The target was a transposase IS200-like domain-containing protein from a candidate division TA06 bacterium.

Target sequence: MKRPRPPHIYVDNADYFLTMATYEHHSLFDTDEKKWLLKTALDHAVNTSGYFLHGWVILCSHLHVLIRITLGATLPGFVSRITGKSGIELNKLDGKPGRRVWYQYWDRCVRNESDFYVRLNYIHQNCVKHGYVDDMSLYLFSSYREYVERHGQKWVDECFRMYPVVDFAPEEGLE

Starting nanobody, numbered sequentially: QVQLVESGGGLVQPGRSLRLSCAASGYTLGYRPAAWYRQAPGKQRELVASIFGRGNTYYADSVKGRFTISRDNGKNTVYLQMNSLKPEDTAVYYCNVGLQGYWGQGTQVTVSS

Modelled complex:
Amino acid sequence: MKRPRPPHIYVDNADYFLTMATYEHHSLFDTDEKKWLLKTALDHAVNTSGYFLHGWVILCSHLHVLIRITLGATLPGFVSRITGKSGIELNKLDGKPGRRVWYQYWDRCVRNESDFYVRLNYIHQNCVKHGYVDDMSLYLFSSYREYVERHGQKWVDECFRMYPVVDFAPEEGLE
Amino acid sequence: QVQLVESGGGLVQPGRSLRLSCAASGYTLGYRPAAWYRQAPGKQRELVASIFGRGNTYYADSVKGRFTISRDNGKNTVYLQMNSLKPEDTAVYYCNVGLQGYWGQGTQVTVSS
């Protein structure tokens, strides 16, 4: 018998760090086309929900986003829009109707300034951490380049210096 | 919905000062990043100043020492204090927050020599 999850309490109008993982961590989003497909689903969900997207990264088997939510009760629906749209379209592209694409998501309320910027920096460094590239500027599927364009390279460097990325405890056993 | 309203622009003589304001609604500024940009006719929009976190700031070389970015979270407003204005500072000034394409209408600053 699976242990029931504790009740999830959302804080309205707050920032959240969201992780979504593919079923069994399969590298299903393994081409540029598939990653843009997922990005399109993310953008649609953000626009529909009225949430604010602060940061994002899309990898082959998971994505991380830093978002400001409006009403906490709407977060499961936000996730469902992403998983539903991307799952159907990915399976259509791969010719695999009925395949399970997504497993679970995890969310964390961002509690303060330091937590916000450490997680933003984690998002941007994630492609290097997982060995996709040696330099964050080389990865197309993250918000890193957008921050450099909007705020400048020196701003981004200072942000990393002030809020160094730390290891977060793995979400082991949550698959 | 997020809305940004810039104000405080005008026509001034060189060497004078202006203070621009960007009032945000539908979005709480807090510790989140915010920036001022400007766009002169026929030129690309360029970053002027940005602020994040514990009041950490960045300035373009052309304005460093003359301009100061700040914010008042009680009024949910970002400011740009522009001192020692020069004709080359003439532009439409915009504020921007985060990754979304939320730009205000801008406010015109004209420095006539």

All structures here were modeled, and the effects on binding are estimates that no experiment has tested.

In the first round, the predicted outcome of p.Gly101Ile for target engagement was a large loss. Gly101, in the binder's CDR3, had only grazed target Arg150, and the variant could not be placed reliably. A branched side chain may have crowded the loop or restricted its backbone.

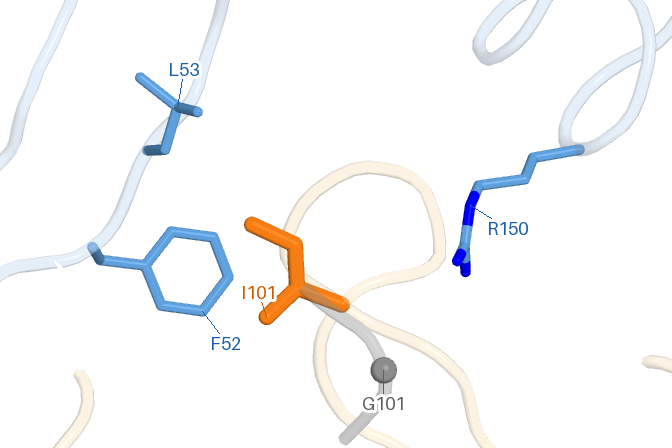
p.Gly101Ile overlaid on the parent pose near target Phe52, Leu53 and Arg150, with the old side chain gray, the new one orange and target residues blue. Only one of the repeated predictions is pictured each time, with dashes for its possible hydrogen bonds; the discussion ignores those that don't recur across predictions.

With p.Leu99Arg, the binder was expected to bind far less tightly. Its CDR3 leucine had rested against target His54, Ser143 and Tyr147, with a backbone hydrogen bond to Arg150. Arginine gave no dependable pose, perhaps because a long, positive side chain fitted poorly beside that target arginine.

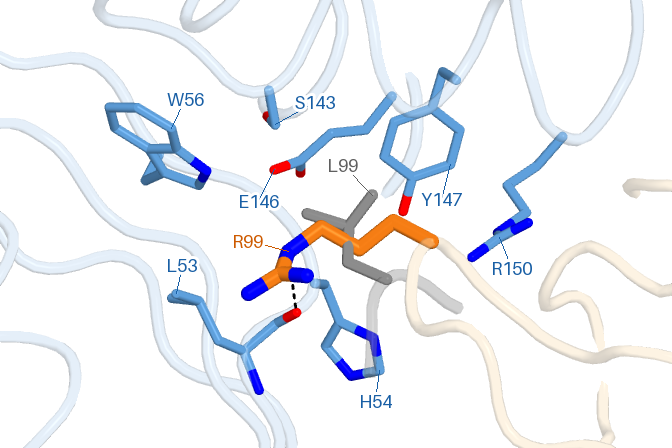
p.Leu99Arg with target His54, Ser143, Tyr147 and Arg150.

When p.Pro33His was introduced, modeling indicated much looser binding. The binder's CDR1 proline had nestled among target Phe116, Tyr117 and Trp155, and the variant's position was uncertain. A larger, polar ring was probably hard to accommodate among these aromatics.

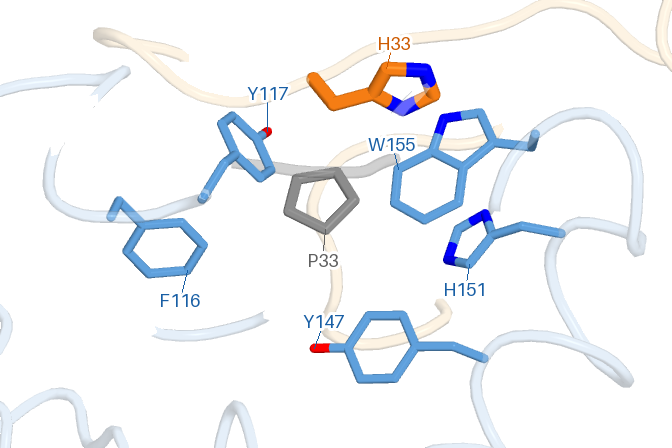
p.Pro33His with target Phe116, Tyr117, Tyr147, His151 and Trp155.

The computed outcome of p.Phe52Leu was an improvement. In CDR2, leucine kept the phenylalanine's contacts with target Tyr117, Trp155, Glu158 and Cys159, but gave up Tyr163. Binder Pro33 gained target Tyr147 and His151, while binder Ser50 moved its hydrogen bond from Trp155 to the His151 backbone. The smaller hydrophobic residue may have let the binder settle more comfortably. This variant became the parent sequence.

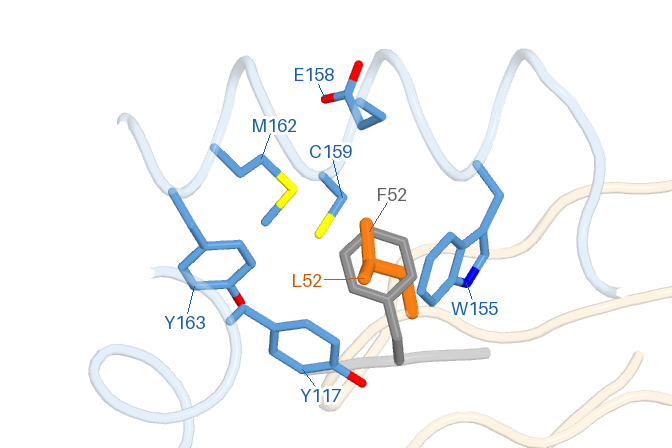
p.Phe52Leu with target Tyr117, Trp155, Glu158, Cys159 and Tyr163.

With p.Ser50His, binding was expected to be much weaker. The CDR2 serine had sat against target His151, hydrogen bonded to its backbone. No reliable complex emerged with histidine, suggesting too little room for a ring.

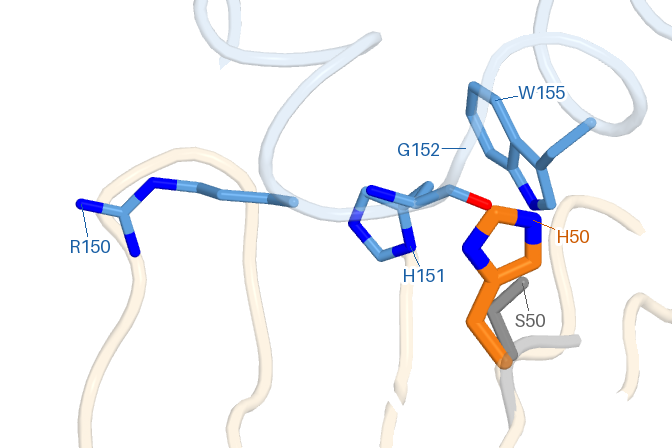
p.Ser50His overlaid on the parent pose beside target Arg150, His151 and Trp155.

Introducing p.Tyr31Arg/p.Arg54Leu gave far looser predicted binding. Binder Tyr31 in CDR1 had lain across target Asn112, Glu113 and Phe116, with a backbone hydrogen bond to Tyr117, while binder Arg54 in CDR2 had bonded to Glu113 through its backbone. The variant had no trustworthy pose. Losing the broad aromatic contact was a plausible cause, although the mutations were not tested separately.

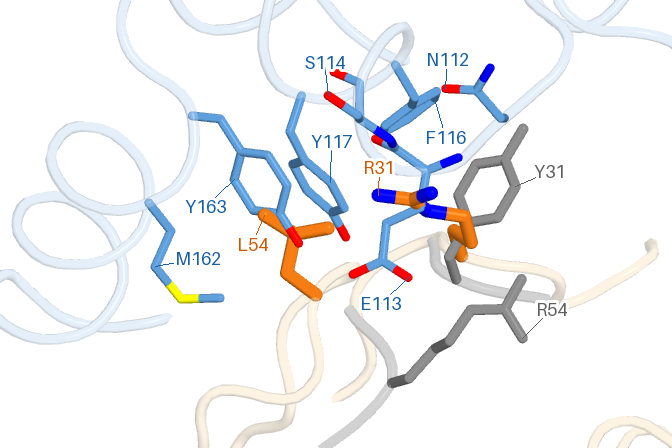
p.Tyr31Arg/p.Arg54Leu overlaid on the parent pose near target Asn112, Glu113, Phe116 and Tyr117.

For p.Arg32Tyr/p.Arg54Val, the modeled outcome was better engagement. Binder Arg32 in CDR1 had formed a salt bridge with target Asp15 and touched Phe116. Tyrosine hydrogen bonded to both Asp15 and Arg68 and lay against His54 and Phe116, while binder Val54 preserved the backbone bond to Glu113. Binder Pro33 lost target Phe116 and Tyr147, and binder Ser50 lost its hydrogen bond. A neutral hydroxyl can serve both acidic and basic partners, which may have helped, but the gain belonged to the pair. Both mutations entered the parent sequence.

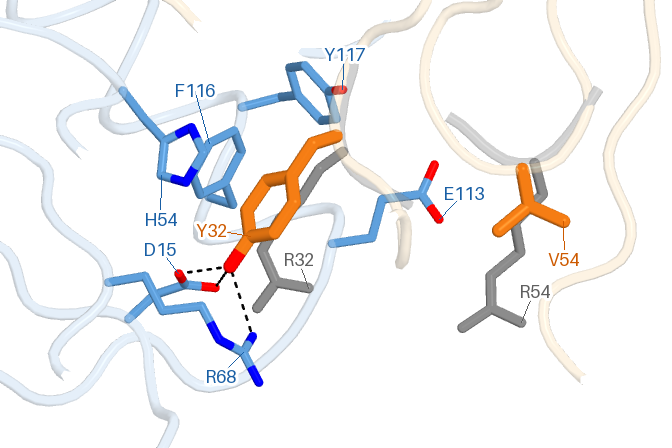
p.Arg32Tyr/p.Arg54Val with target Asp15, His54, Arg68, Glu113 and Phe116.

With p.Ile51Leu/p.Leu52Met, the binder was expected to bind more tightly. Its residue 51 only brushed target Trp155 before and after. Met52 kept the leucine's contacts and reached target Tyr163 again, possibly because a flexible, unbranched chain could follow this surface better than a rigid ring. Neither mutation was isolated, and both were carried into the parent sequence.

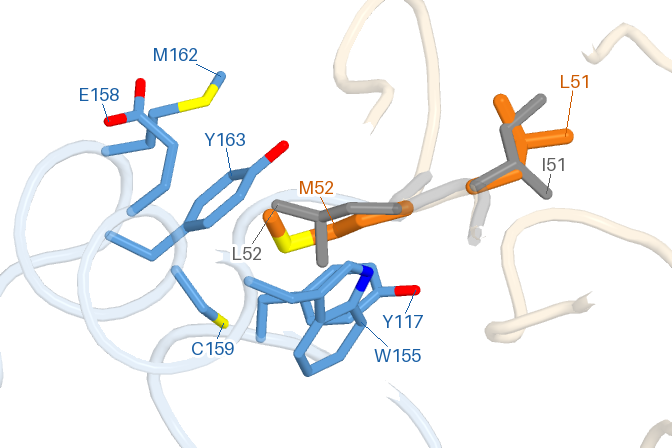
p.Ile51Leu/p.Leu52Met with target Tyr117, Trp155, Glu158, Cys159 and Tyr163.

When p.Gly53Leu was introduced, predicted binding became much looser. The CDR2 glycine had only skimmed target Glu113 and Tyr117, whereas leucine pressed against both, along with Met162 and Tyr163. However, binder Met52 lost Tyr117, and binder Thr28 and Tyr32 no longer lay against target Arg68. The added bulk seemed to shift the binder off its existing contacts.

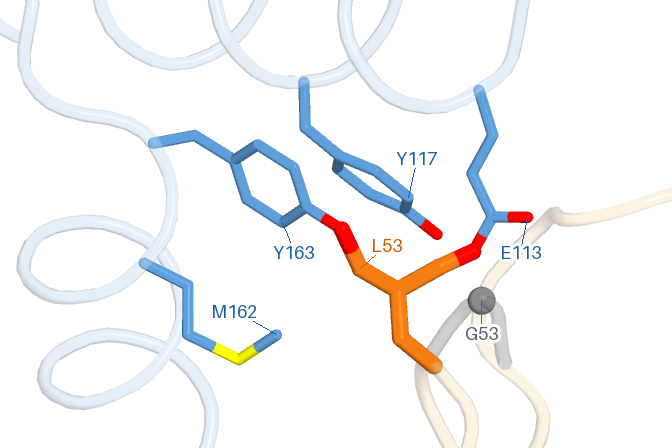
p.Gly53Leu with target Glu113, Tyr117, Met162 and Tyr163.

The predicted outcome of p.Tyr58Ala was essentially no change. The CDR2 tyrosine had covered target Lys154, Trp155 and Glu158, and alanine retained only Trp155. The ring's contacts with the two charged residues apparently contributed little. The parent sequence kept Tyr58.

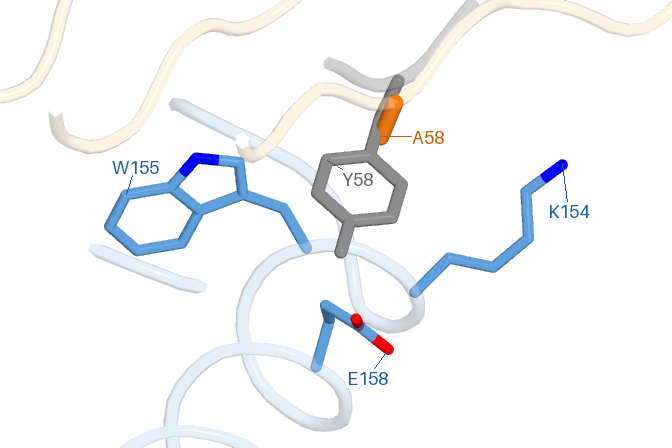
p.Tyr58Ala with target Lys154, Trp155 and Glu158.

With p.Ala35Asp/p.Gly101Tyr, the binder was expected to hold far less tightly. Both positions had been marginal contacts. Now binder Asp35 in CDR1 hydrogen bonded to target His151, and binder Tyr101 leaned on Arg150. Meanwhile, binder Leu99 lost target Ser143, and binder Thr28 and Tyr32 lost packing against Arg68. Either burying a charge or again replacing Gly101 could have been responsible.

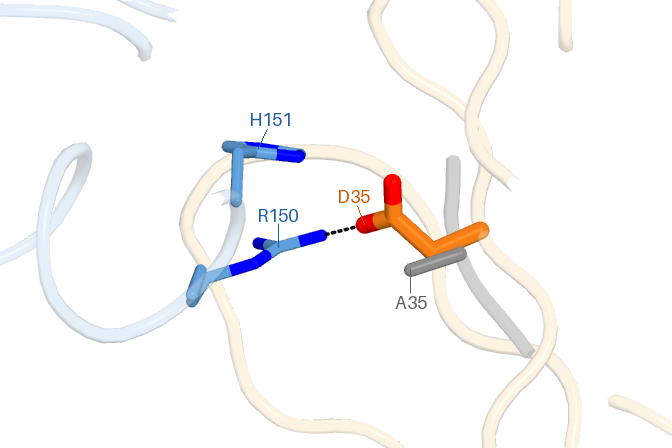
p.Ala35Asp with target Arg150 and His151.

Introducing p.Pro33Asn led to much weaker modeled binding. In the parent sequence, Pro33 touched target Tyr117, His151 and Trp155. Asparagine stayed against the latter two, hydrogen bonded to His151 and made a backbone bond to Tyr117, while binder Thr28 lost target Arg68. The new bonds presumably could not replace proline's rigidity and snug nonpolar fit.

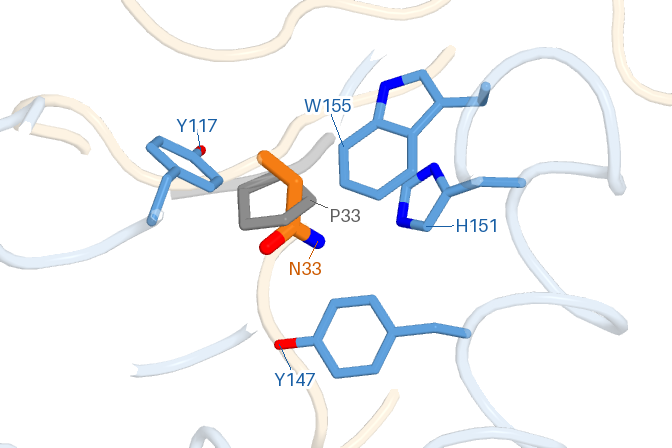
p.Pro33Asn with target Tyr117, Tyr147, His151 and Trp155.

The computed outcome of p.Thr28Ser/p.Pro33Val was a large loss. In CDR1, Ser28 kept only a faint contact with target Arg68, where threonine had rested. Val33 met target Tyr147, His151 and Trp155 and bonded to Tyr117 through its backbone. Binder Gly98 switched its backbone bond from target Arg150 to His151, and binder Leu99 lost target Leu53. This fitted a need for proline's ring beyond mere hydrophobicity, though the serine may have contributed.

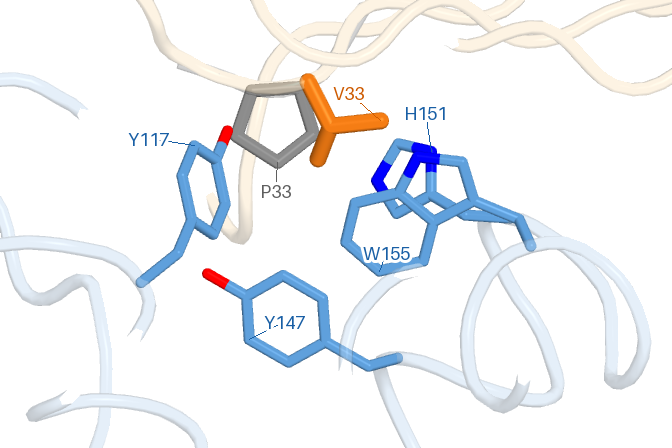
p.Pro33Val with target Tyr117, Tyr147, His151 and Trp155.

With p.Tyr27Arg/p.Tyr32Gln, binding was expected to be far weaker. In CDR1, Tyr27 had rested on target Phe52, whereas arginine merely grazed Arg68. Gln32 hydrogen bonded to target His54 but lacked the tyrosine's contacts with Asp15, Arg68 and Phe116. Binder Tyr31 also lost its bond to Asp15. Removing both rings probably stripped away much of the loop's support.

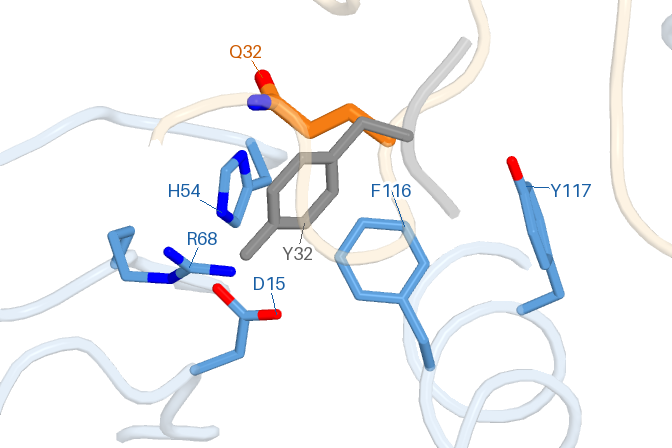
p.Tyr32Gln with target Asp15, His54, Arg68 and Phe116.

When p.Gly53Val was introduced, the prediction was much looser binding. Unlike glycine, valine sat firmly against target Tyr117, Met162 and Tyr163. As with leucine, binder Thr28 and Tyr32 lost packing against target Arg68, and this time binder Gly98 lost its bond to Arg150. Even a smaller branched residue appeared too much for this position.

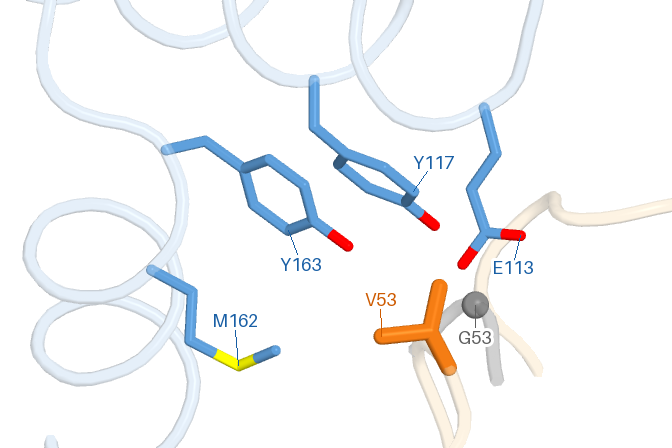
p.Gly53Val with target Glu113, Tyr117, Met162 and Tyr163.

For p.Tyr32Ile/p.Met52Ile, the predicted outcome was a loss. Binder Ile32 still touched target His54 and Phe116 but could not make tyrosine's hydrogen bonds to Asp15 and Arg68. Binder Ile52 exchanged target Tyr163 for Met162. Binder Tyr27 and Thr28 gained hydrogen bonds to target His54 and Arg68, respectively, which may have partly compensated. The cost could not be assigned to either mutation alone.

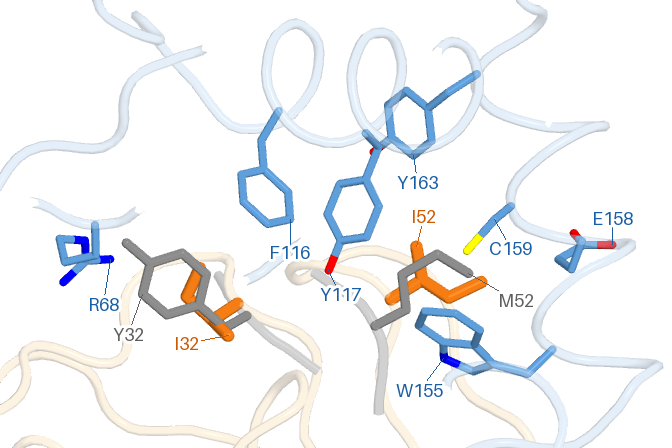
p.Tyr32Ile/p.Met52Ile with target Arg68, Phe116, Tyr117, Trp155 and Tyr163.

With p.Tyr31Ser/p.Val54Ile, the binder was expected to bind far less tightly, and its pose was unresolved. Binder Tyr31 had hydrogen bonded to target Asp15 and covered Asn112, Glu113 and Phe116, a span too wide for serine. Binder Val54 had bonded to Glu113 through its backbone. Tyr31 was the likelier cause, since position 54 had already accepted one replacement, but this remained an inference.

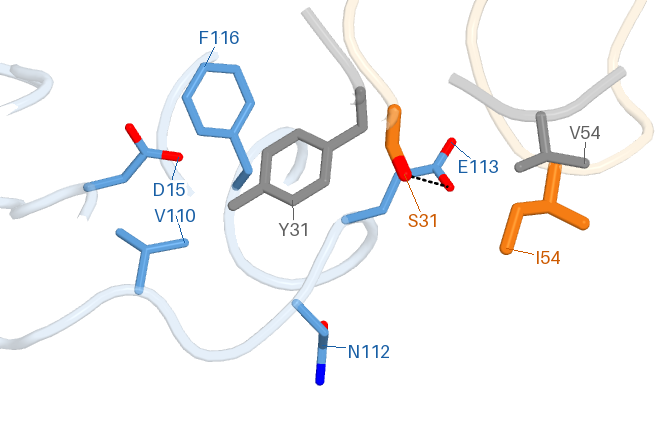
p.Tyr31Ser/p.Val54Ile with target Asp15, Asn112, Glu113 and Phe116.

The best design overall carried p.Arg32Tyr/p.Ile51Leu/p.Phe52Met/p.Arg54Val. It had a confidently modeled interface and was predicted to bind far better than the starting nanobody.

Final sequence: QVQLVESGGGLVQPGRSLRLSCAASGYTLGYYPAAWYRQAPGKQRELVASLMGVGNTYYADSVKGRFTISRDNGKNTVYLQMNSLKPEDTAVYYCNVGLQGYWGQGTQVTVSS

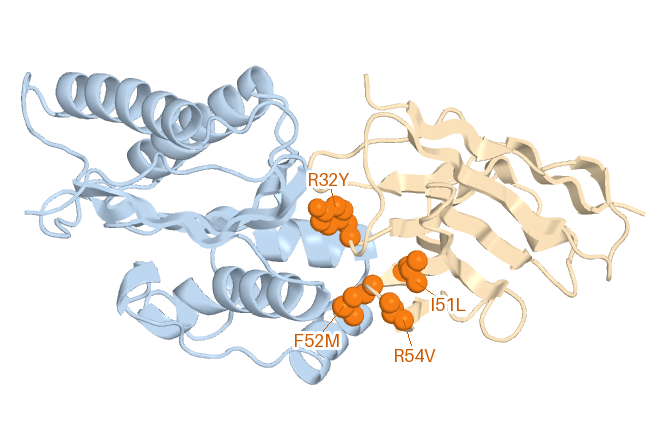
The final complex, with the target pale blue, the binder pale orange and side chains that differ from the start as orange spheres.

In CDR1, the predictions favored tyrosines at binder positions 31 and 32, combining aromatic contact on target Phe116 with hydrogen bonds to Asp15 and, from Tyr32, Arg68. They favored proline at binder position 33, against target Tyr117, His151 and Trp155. In CDR2, they favored a flexible hydrophobic residue at 52, best seen with methionine alongside Leu51, for the surface running from target Tyr117 and Trp155 to Tyr163. In CDR3, they favored Leu99 against target His54 and Tyr147, with its backbone bonded to Arg150. Binder position 54 bonded through its backbone and accepted valine, while the ring at 58 appeared dispensable.

The predictions argued against arginine at binder position 99, replacing Pro33, and enlarging Ser50, Gly53 or Gly101. Extra local contacts repeatedly accompanied weaker predicted binding when established ones slipped, especially the packing of CDR1 against target Arg68.